# Mutations at the W47 Helix of RusA: A Minibinder Series

The most distinctive residue of the site was W47, a broad aromatic side chain on a helix of the target, the *Pseudoalteromonas* crossover junction endodeoxyribonuclease RusA. RusA enzymes cut Holliday junctions, the four-way DNA intermediates of recombination. Around W47, the same helical surface offered E43, Q44, L48, R50 and E51, a mixture of acid, amide, nonpolar and basic groups. K53 lay in a loop nearby, and D36, E37 and A40 extended the site.

Target sequence: MINLTLPYPPTVNHYWKSTVKRVAGNKGRVITRVSDEGKAFAEQVFWLVREQKAHKKLKADLKLVIHIYVPDRRRRDIDNLSKSLFDAMQKAGVYEDDTQIKDYRMIHSGIVKGGKVTLSIEEI

The binder was an 89-residue minibinder with two long helices joined by an acidic loop.

Starting binder sequence: QSLAARKEALDALFRRHMRVYRRMRQRLEELERAAGGGDEDEDDDDDEPPPASPAVRALERIVTRIKAEISKRLKKIYKELEKLEEAEQ

In the starting model, binder residues F14, M18, L74, K75 and Y78 all contacted target W47. Binder D11 formed a salt bridge with K53, and R22 formed one with E51. R25 and Y21 met Q44, S71 hydrogen-bonded to E43, and the backbone of G38 hydrogen-bonded to R74. All structures and outcomes described here were predicted by a computational model, not measured, and real binding may differ.

## E48L

The first variant changed E48, an acidic residue in the binder's loop with no lasting contact to the target. The mutation was computed to be neutral, and the starting binder remained the working design. L48 found no stable partner either, so exchanging charge for a nonpolar side chain probably mattered little because the position faced no target surface.

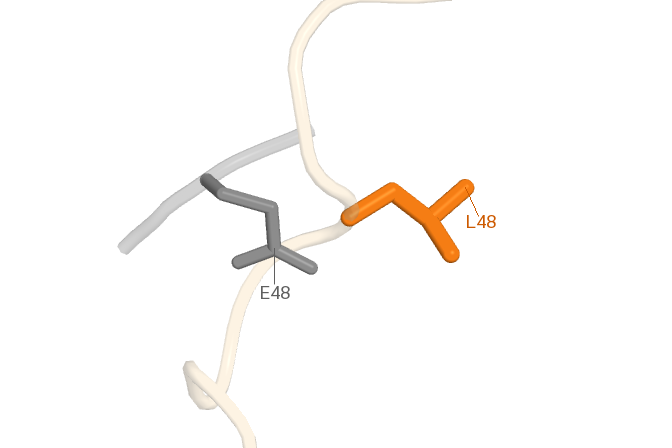
E48L in the binder loop, with the old side chain in gray and the new one in orange; no target residue, which would be blue, is close enough to be drawn. Here and below, any dashes link polar atoms that lie close in one sampled model; the text follows the consensus of the predictions, so the two can differ.

## R25S

R25 sat on the binder's first helix, where it hydrogen-bonded to target Q44 and lay against it. The variant replaced this long, charged side chain with a small, polar serine. The mutation was computed to be strongly favorable, and R25S was carried into the working design. S25 made only slight contact with Q44, while binder Y21 gained a hydrogen bond to the Q44 backbone and Y78 lost one to H55. A plausible reading is that the smaller residue left more room for its neighbors.

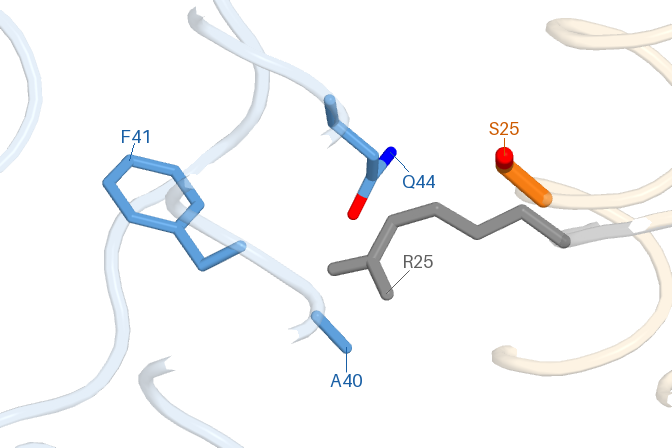
R25S beside target residues A40, F41 and Q44.

## Y21D + G38A + E42A

Y21, on the first helix, hydrogen-bonded to target E43 and to the backbone of Q44, and also lay against W47. In the loop, G38 made slight contact with R74, and E42 came near H14, R75 and D77. This variant changed all three residues together. The combination was computed to be strongly unfavorable, so the working design kept its original residues. The model gave no reliable placement for the variant, leaving no new contacts to interpret. An aspartate facing E43 would probably have been repelled, but the separate contributions could not be resolved.

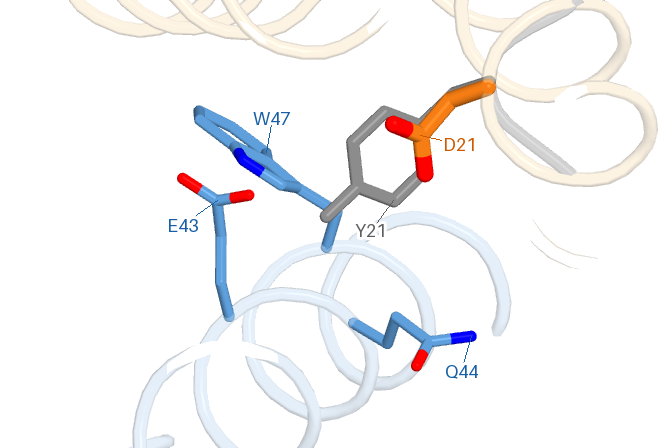
Y21D laid onto the earlier design's pose, near target residues E43, Q44 and W47.

## Y21W + E29A + L74N

The next variant kept an aromatic ring at position 21 but removed the tyrosine hydroxyl. It also changed E29, which made slight contact with target G114, and L74, a second-helix residue resting against W47. Together, the mutations were computed to be strongly unfavorable, and none was retained. The pose shifted: W21 contacted only Q44, N74 still reached W47, and binder R15 came close to the like-charged K53. Loss of the tyrosine's hydrogen bonds may have contributed, although the other two mutations prevent a firm assignment.

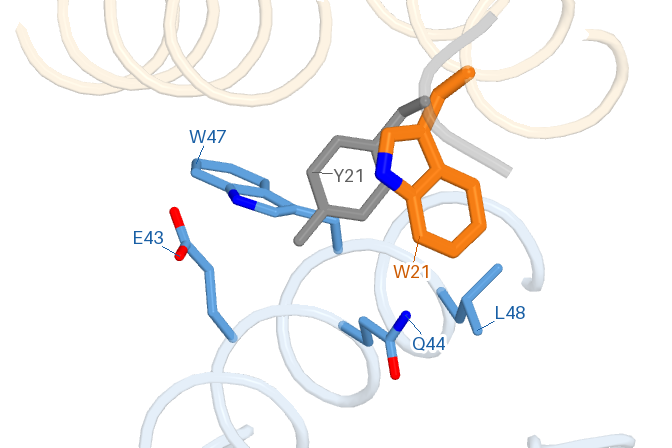
Y21W near target residues E43, Q44, W47 and L48.

## D44E

D44, in the acidic loop, had no lasting target contact. Its replacement by glutamate preserved the negative charge and lengthened the side chain. The mutation was computed to be neutral, and D44 stayed in the working design. E44 did reach target R76, a sensible partner by charge, but this added contact brought no predicted gain.

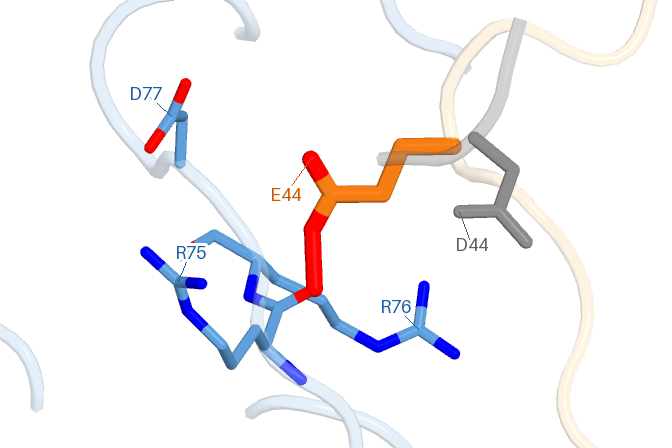
D44E near target residues R75, R76 and D77.

## M18S + L74W + Y78I

Three residues around W47 changed at once in this variant. M18 had contacted W47, L48 and E51; L74 had contacted W47; and Y78 had contacted W47 and R50. The mutations introduced a small polar residue, a larger aromatic and a branched nonpolar residue, respectively. Their combination was computed to be strongly unfavorable, and the working design was unchanged. With no dependable pose for the variant, the damage could not be assigned to one position; disturbed packing around W47 is a reasonable but unproven explanation.

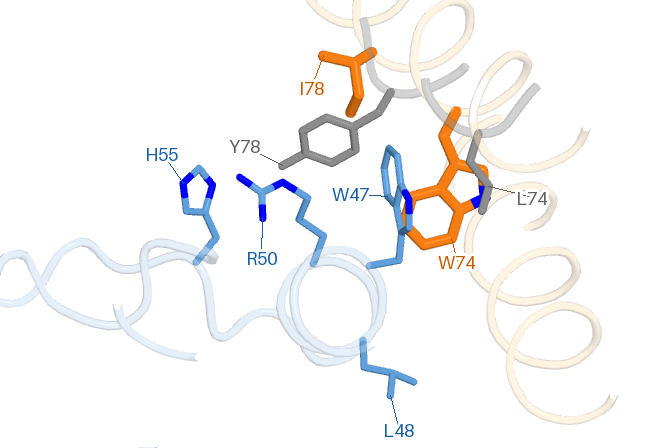
Y78I and L74W laid onto the earlier design's pose, near target residues W47, L48, R50 and H55.

## E42N

E42 was next tested alone. Its loop side chain had only slight contact with target H14, R75 and D77, and asparagine removed its charge. The mutation was computed to be neutral, so E42 was retained. N42 had no stable target contact, and the pose shifted somewhat. The weak starting contacts probably left little to lose.

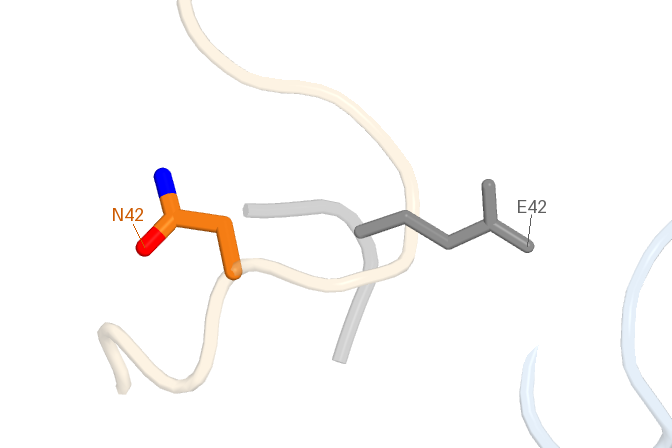
E42N in the binder loop, with no target residue close enough to be drawn.

## E42D

Aspartate at the same loop position kept the negative charge on a shorter side chain. E42 had made the same slight contacts with H14, R75 and D77. Again, the mutation was computed to be neutral, and the working design kept glutamate. D42 retained only a slight contact with H14, suggesting that side-chain length at this position had little influence.

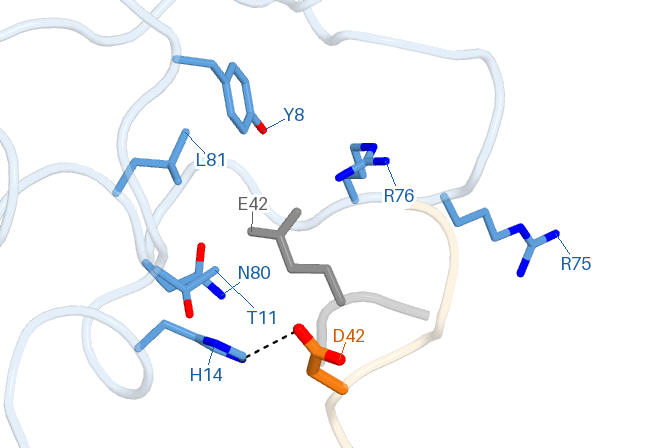
E42D with target residues Y8, T11, H14, R75, R76, N80 and L81.

## D41E + K67Q + Y78S

This variant joined a loop mutation to two on the second helix. D41 had no lasting contact, K67 made slight contact with target E43 and Q44, and Y78 lay against W47 and R50. The combination was computed to be strongly unfavorable and was not carried forward. E41 gained a salt bridge with R74, but Q67 lost its partners, S78 kept W47 without R50, and Y21 lost its hydrogen bond to the Q44 backbone. Serine may have been too small to cover the surface once met by Y78, though its effect was not isolated.

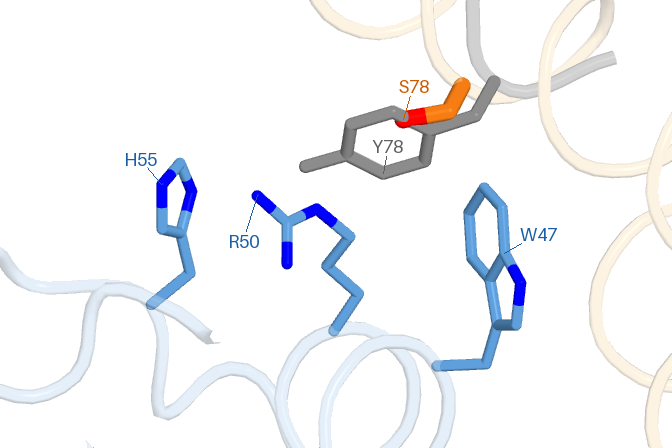
Y78S near target residues W47, R50 and H55.

## E42R

Arginine reversed the charge at E42, whose contacts with H14, R75 and D77 were slight in the working design. Even this mutation was computed to be neutral, and glutamate remained in place. R42 came near R74, while R15 moved close to K53; both pairings brought like charges together. The contacts do not explain why these apparently poor pairings carried no predicted penalty.

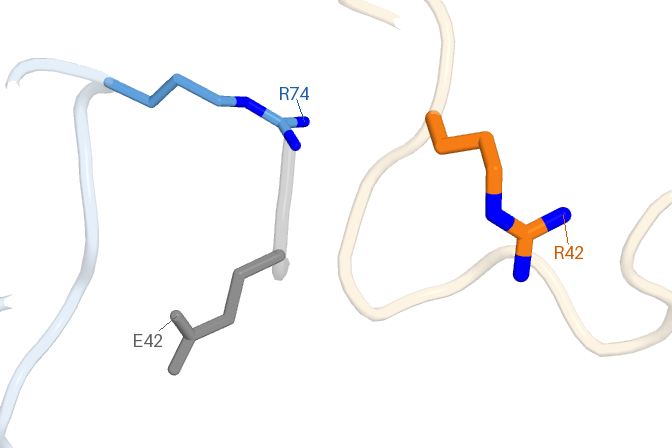
E42R near target residue R74.

## Y21N + R33V + Y78Q

Here, Y21 lost its aromatic ring, and Y78, which lay against W47 and R50, became a polar amide. On the first helix, R33 had sat near target R76, a like-charged neighbor, and was replaced by nonpolar valine. The three mutations were computed to be strongly unfavorable together, and the working design stood. The model did not place this variant reliably. Loss of tyrosine's combined ring and hydroxyl at position 21 is a possible cause, but the result did not separate it from the other mutations.

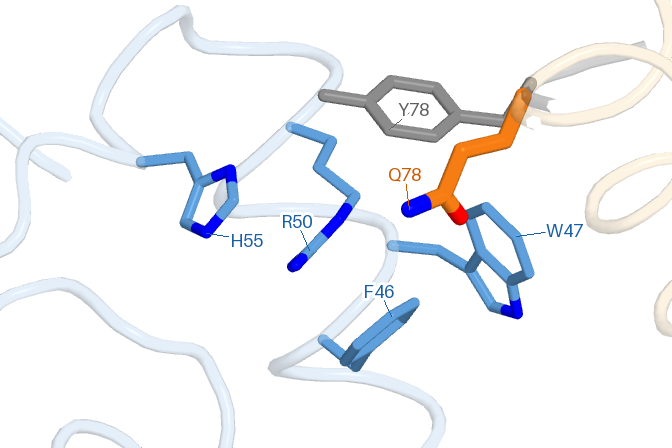
Y78Q laid onto the earlier design's pose, near target residues F46, W47, R50 and H55.

## F14A + S25A + E42D

F14 had contacted target W47, R50 and E51 from the first helix. S25 touched Q44 slightly, and E42 made its usual weak loop contacts. The variant shortened all three side chains. It was computed to be strongly unfavorable, and its mutations were discarded. A14 lost stable contact with the target, A25 still touched Q44, and D42 gained a salt bridge with R74. The pose shifted, and Y21 lost its hydrogen bond to the Q44 backbone. Alanine was probably too small to replace F14 against W47, but S25A also changed in this variant.

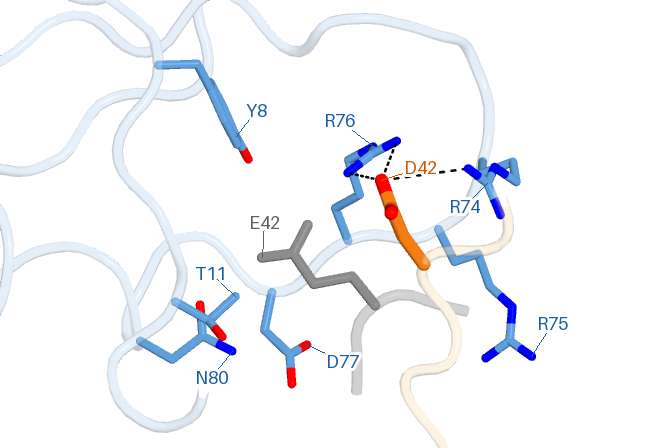
E42D with target residues Y8, T11, R74, R75, R76, D77 and N80.

## Y21A + R22Q + E42D

This variant reduced Y21 to alanine and removed the charge from R22, which contacted L48 and formed a salt bridge with E51. It also repeated E42D in the loop. The combination was computed to be strongly unfavorable, leaving the working design as before. No trustworthy pose emerged. Because E42D alone had been neutral, suspicion falls on Y21A, R22Q or both; the lost tyrosine contacts and the lost charge pairing are each plausible causes.

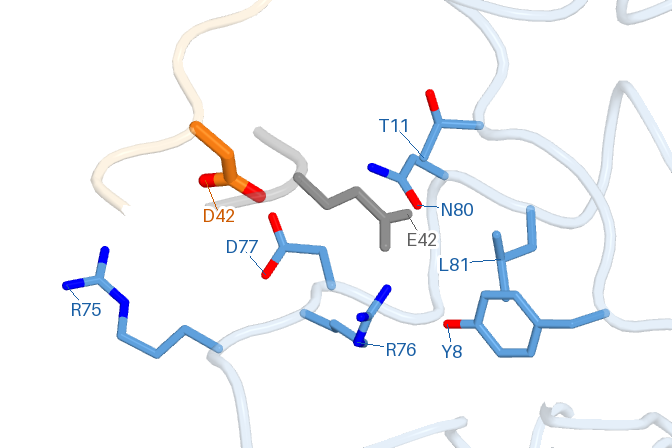
E42D laid onto the earlier design's pose, with target residues Y8, T11, R75, R76, D77, N80 and L81.

## Q26N + E29L + E32I

Three first-helix residues changed in this variant. Q26 and E32 lacked lasting target contacts, and E29 touched G114 only slightly. The combination was computed to be favorable, and all three mutations entered the working design. N26 hydrogen-bonded to Q44, L29 met A40 and F41, and I32 lay against E37. The pose also shifted, bringing S25 into a hydrogen bond with Q44 and binder R33 into a salt bridge with E37. Nonpolar contact between L29 and the A40 and F41 surface may have helped, but no single mutation can claim the gain.

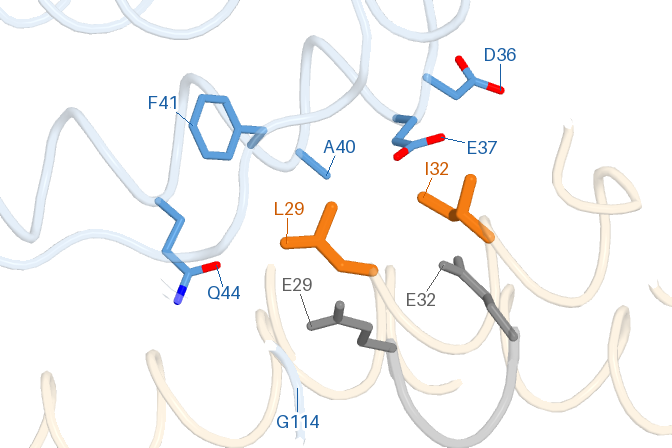
E29L and E32I near target residues D36, E37, A40, F41, Q44 and G114.

## D41G

In the updated working design, the side chain of loop residue D41 hydrogen-bonded to the backbone of target D77. Glycine removed that side chain. The mutation was computed to be neutral, and D41 was kept. G41 had no stable contact, and S71 also lost its hydrogen bond to E43. The unchanged outcome suggests that the D41 interaction contributed little, although the contacts alone do not show why.

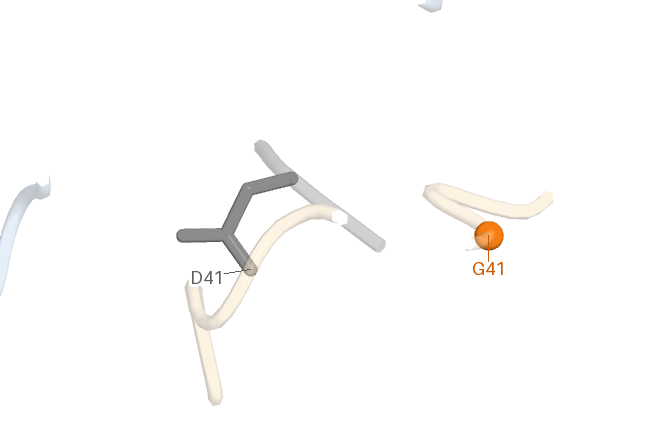
D41G in the binder loop, with no target residue close enough to be drawn.

## F14M + M18V + Y78Q

The last variant changed three residues around W47. F14 lay against W47 and E51, M18 against W47, L48 and E51, and Y78 against W47 and R50. Together, the mutations were computed to be favorable, and all three were carried forward. M14 and V18 preserved their predecessors' contacts, while Q78 kept R50 but not W47. The pose shifted: R15 met E51, and R22 exchanged its E51 salt bridge for a hydrogen bond to Q44. Y21 lost its contacts with Q44. Retained nonpolar packing at positions 14 and 18 probably helped accommodate the change, though the gain belongs to the combination.

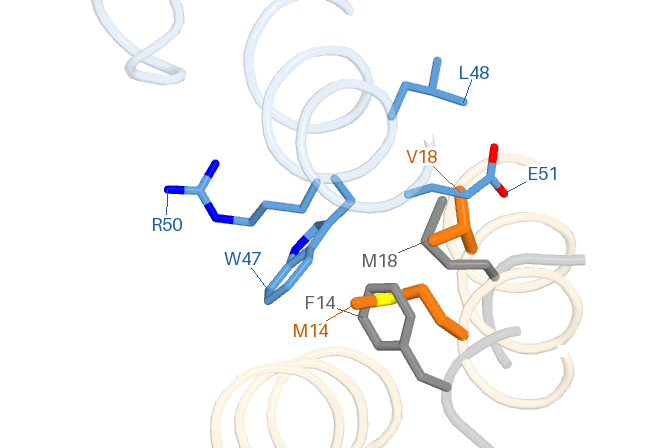
M18V and F14M near target residues W47, L48, R50 and E51.

## The final design and what the site favors

This last working design was the best of the series, and was computed to be strongly favorable relative to the starting binder.

Final binder sequence: QSLAARKEALDALMRRHVRVYRRMSNRLLELIRAAGGGDEDEDDDDDEPPPASPAVRALERIVTRIKAEISKRLKKIQKELEKLEEAEQ

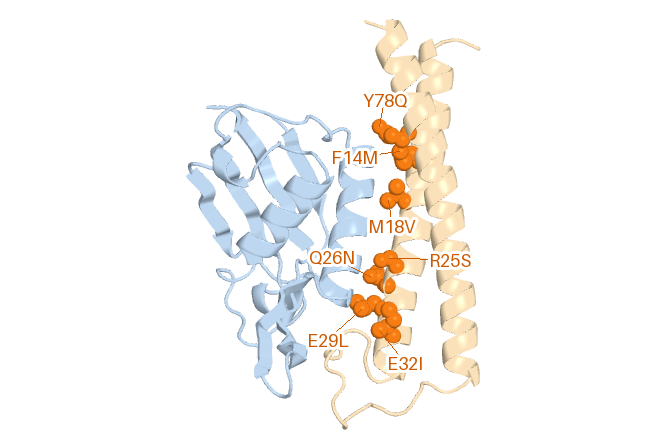
The whole final complex, with the target in pale blue, the binder in pale orange and the side chains that differ from the start as orange spheres.

The predictions favored a nonpolar cover over target W47. Binder positions 14 and 18 accepted methionine and valine, while variants with alanine at 14 or serine at 18 fared poorly in combinations. L74 also contacted W47 in the final model; its replacements by asparagine and tryptophan failed only alongside other mutations. Position 78 did not require an aromatic residue: glutamine was accepted with M14 and V18, but failed in an earlier combination.

Y21 was best left as tyrosine. Every variant that replaced it was strongly unfavorable, although none tested it alone. Its contacts with E43 and W47 persisted in the final model, whereas its hydrogen bond to the Q44 backbone proved dispensable.

Near Q44, the clearest lesson was to avoid the bulky R25 and use a small, polar serine. N26 and R22 also hydrogen-bonded to Q44 in the final model. Farther along the first helix, nonpolar L29 and I32 lay beside D36 and E37, and their introduction accompanied a predicted gain.

Charge pairing offered further anchors: binder R33 with target E37, K67 with E43, and D11 and E85 with K53. These are sensible pairings to preserve, but their individual value was not established. The loop was more forgiving. Single mutations at positions 41, 42, 44 and 48 were neutral, so the predictions favor directing design effort first to the helical surface around W47 and Q44.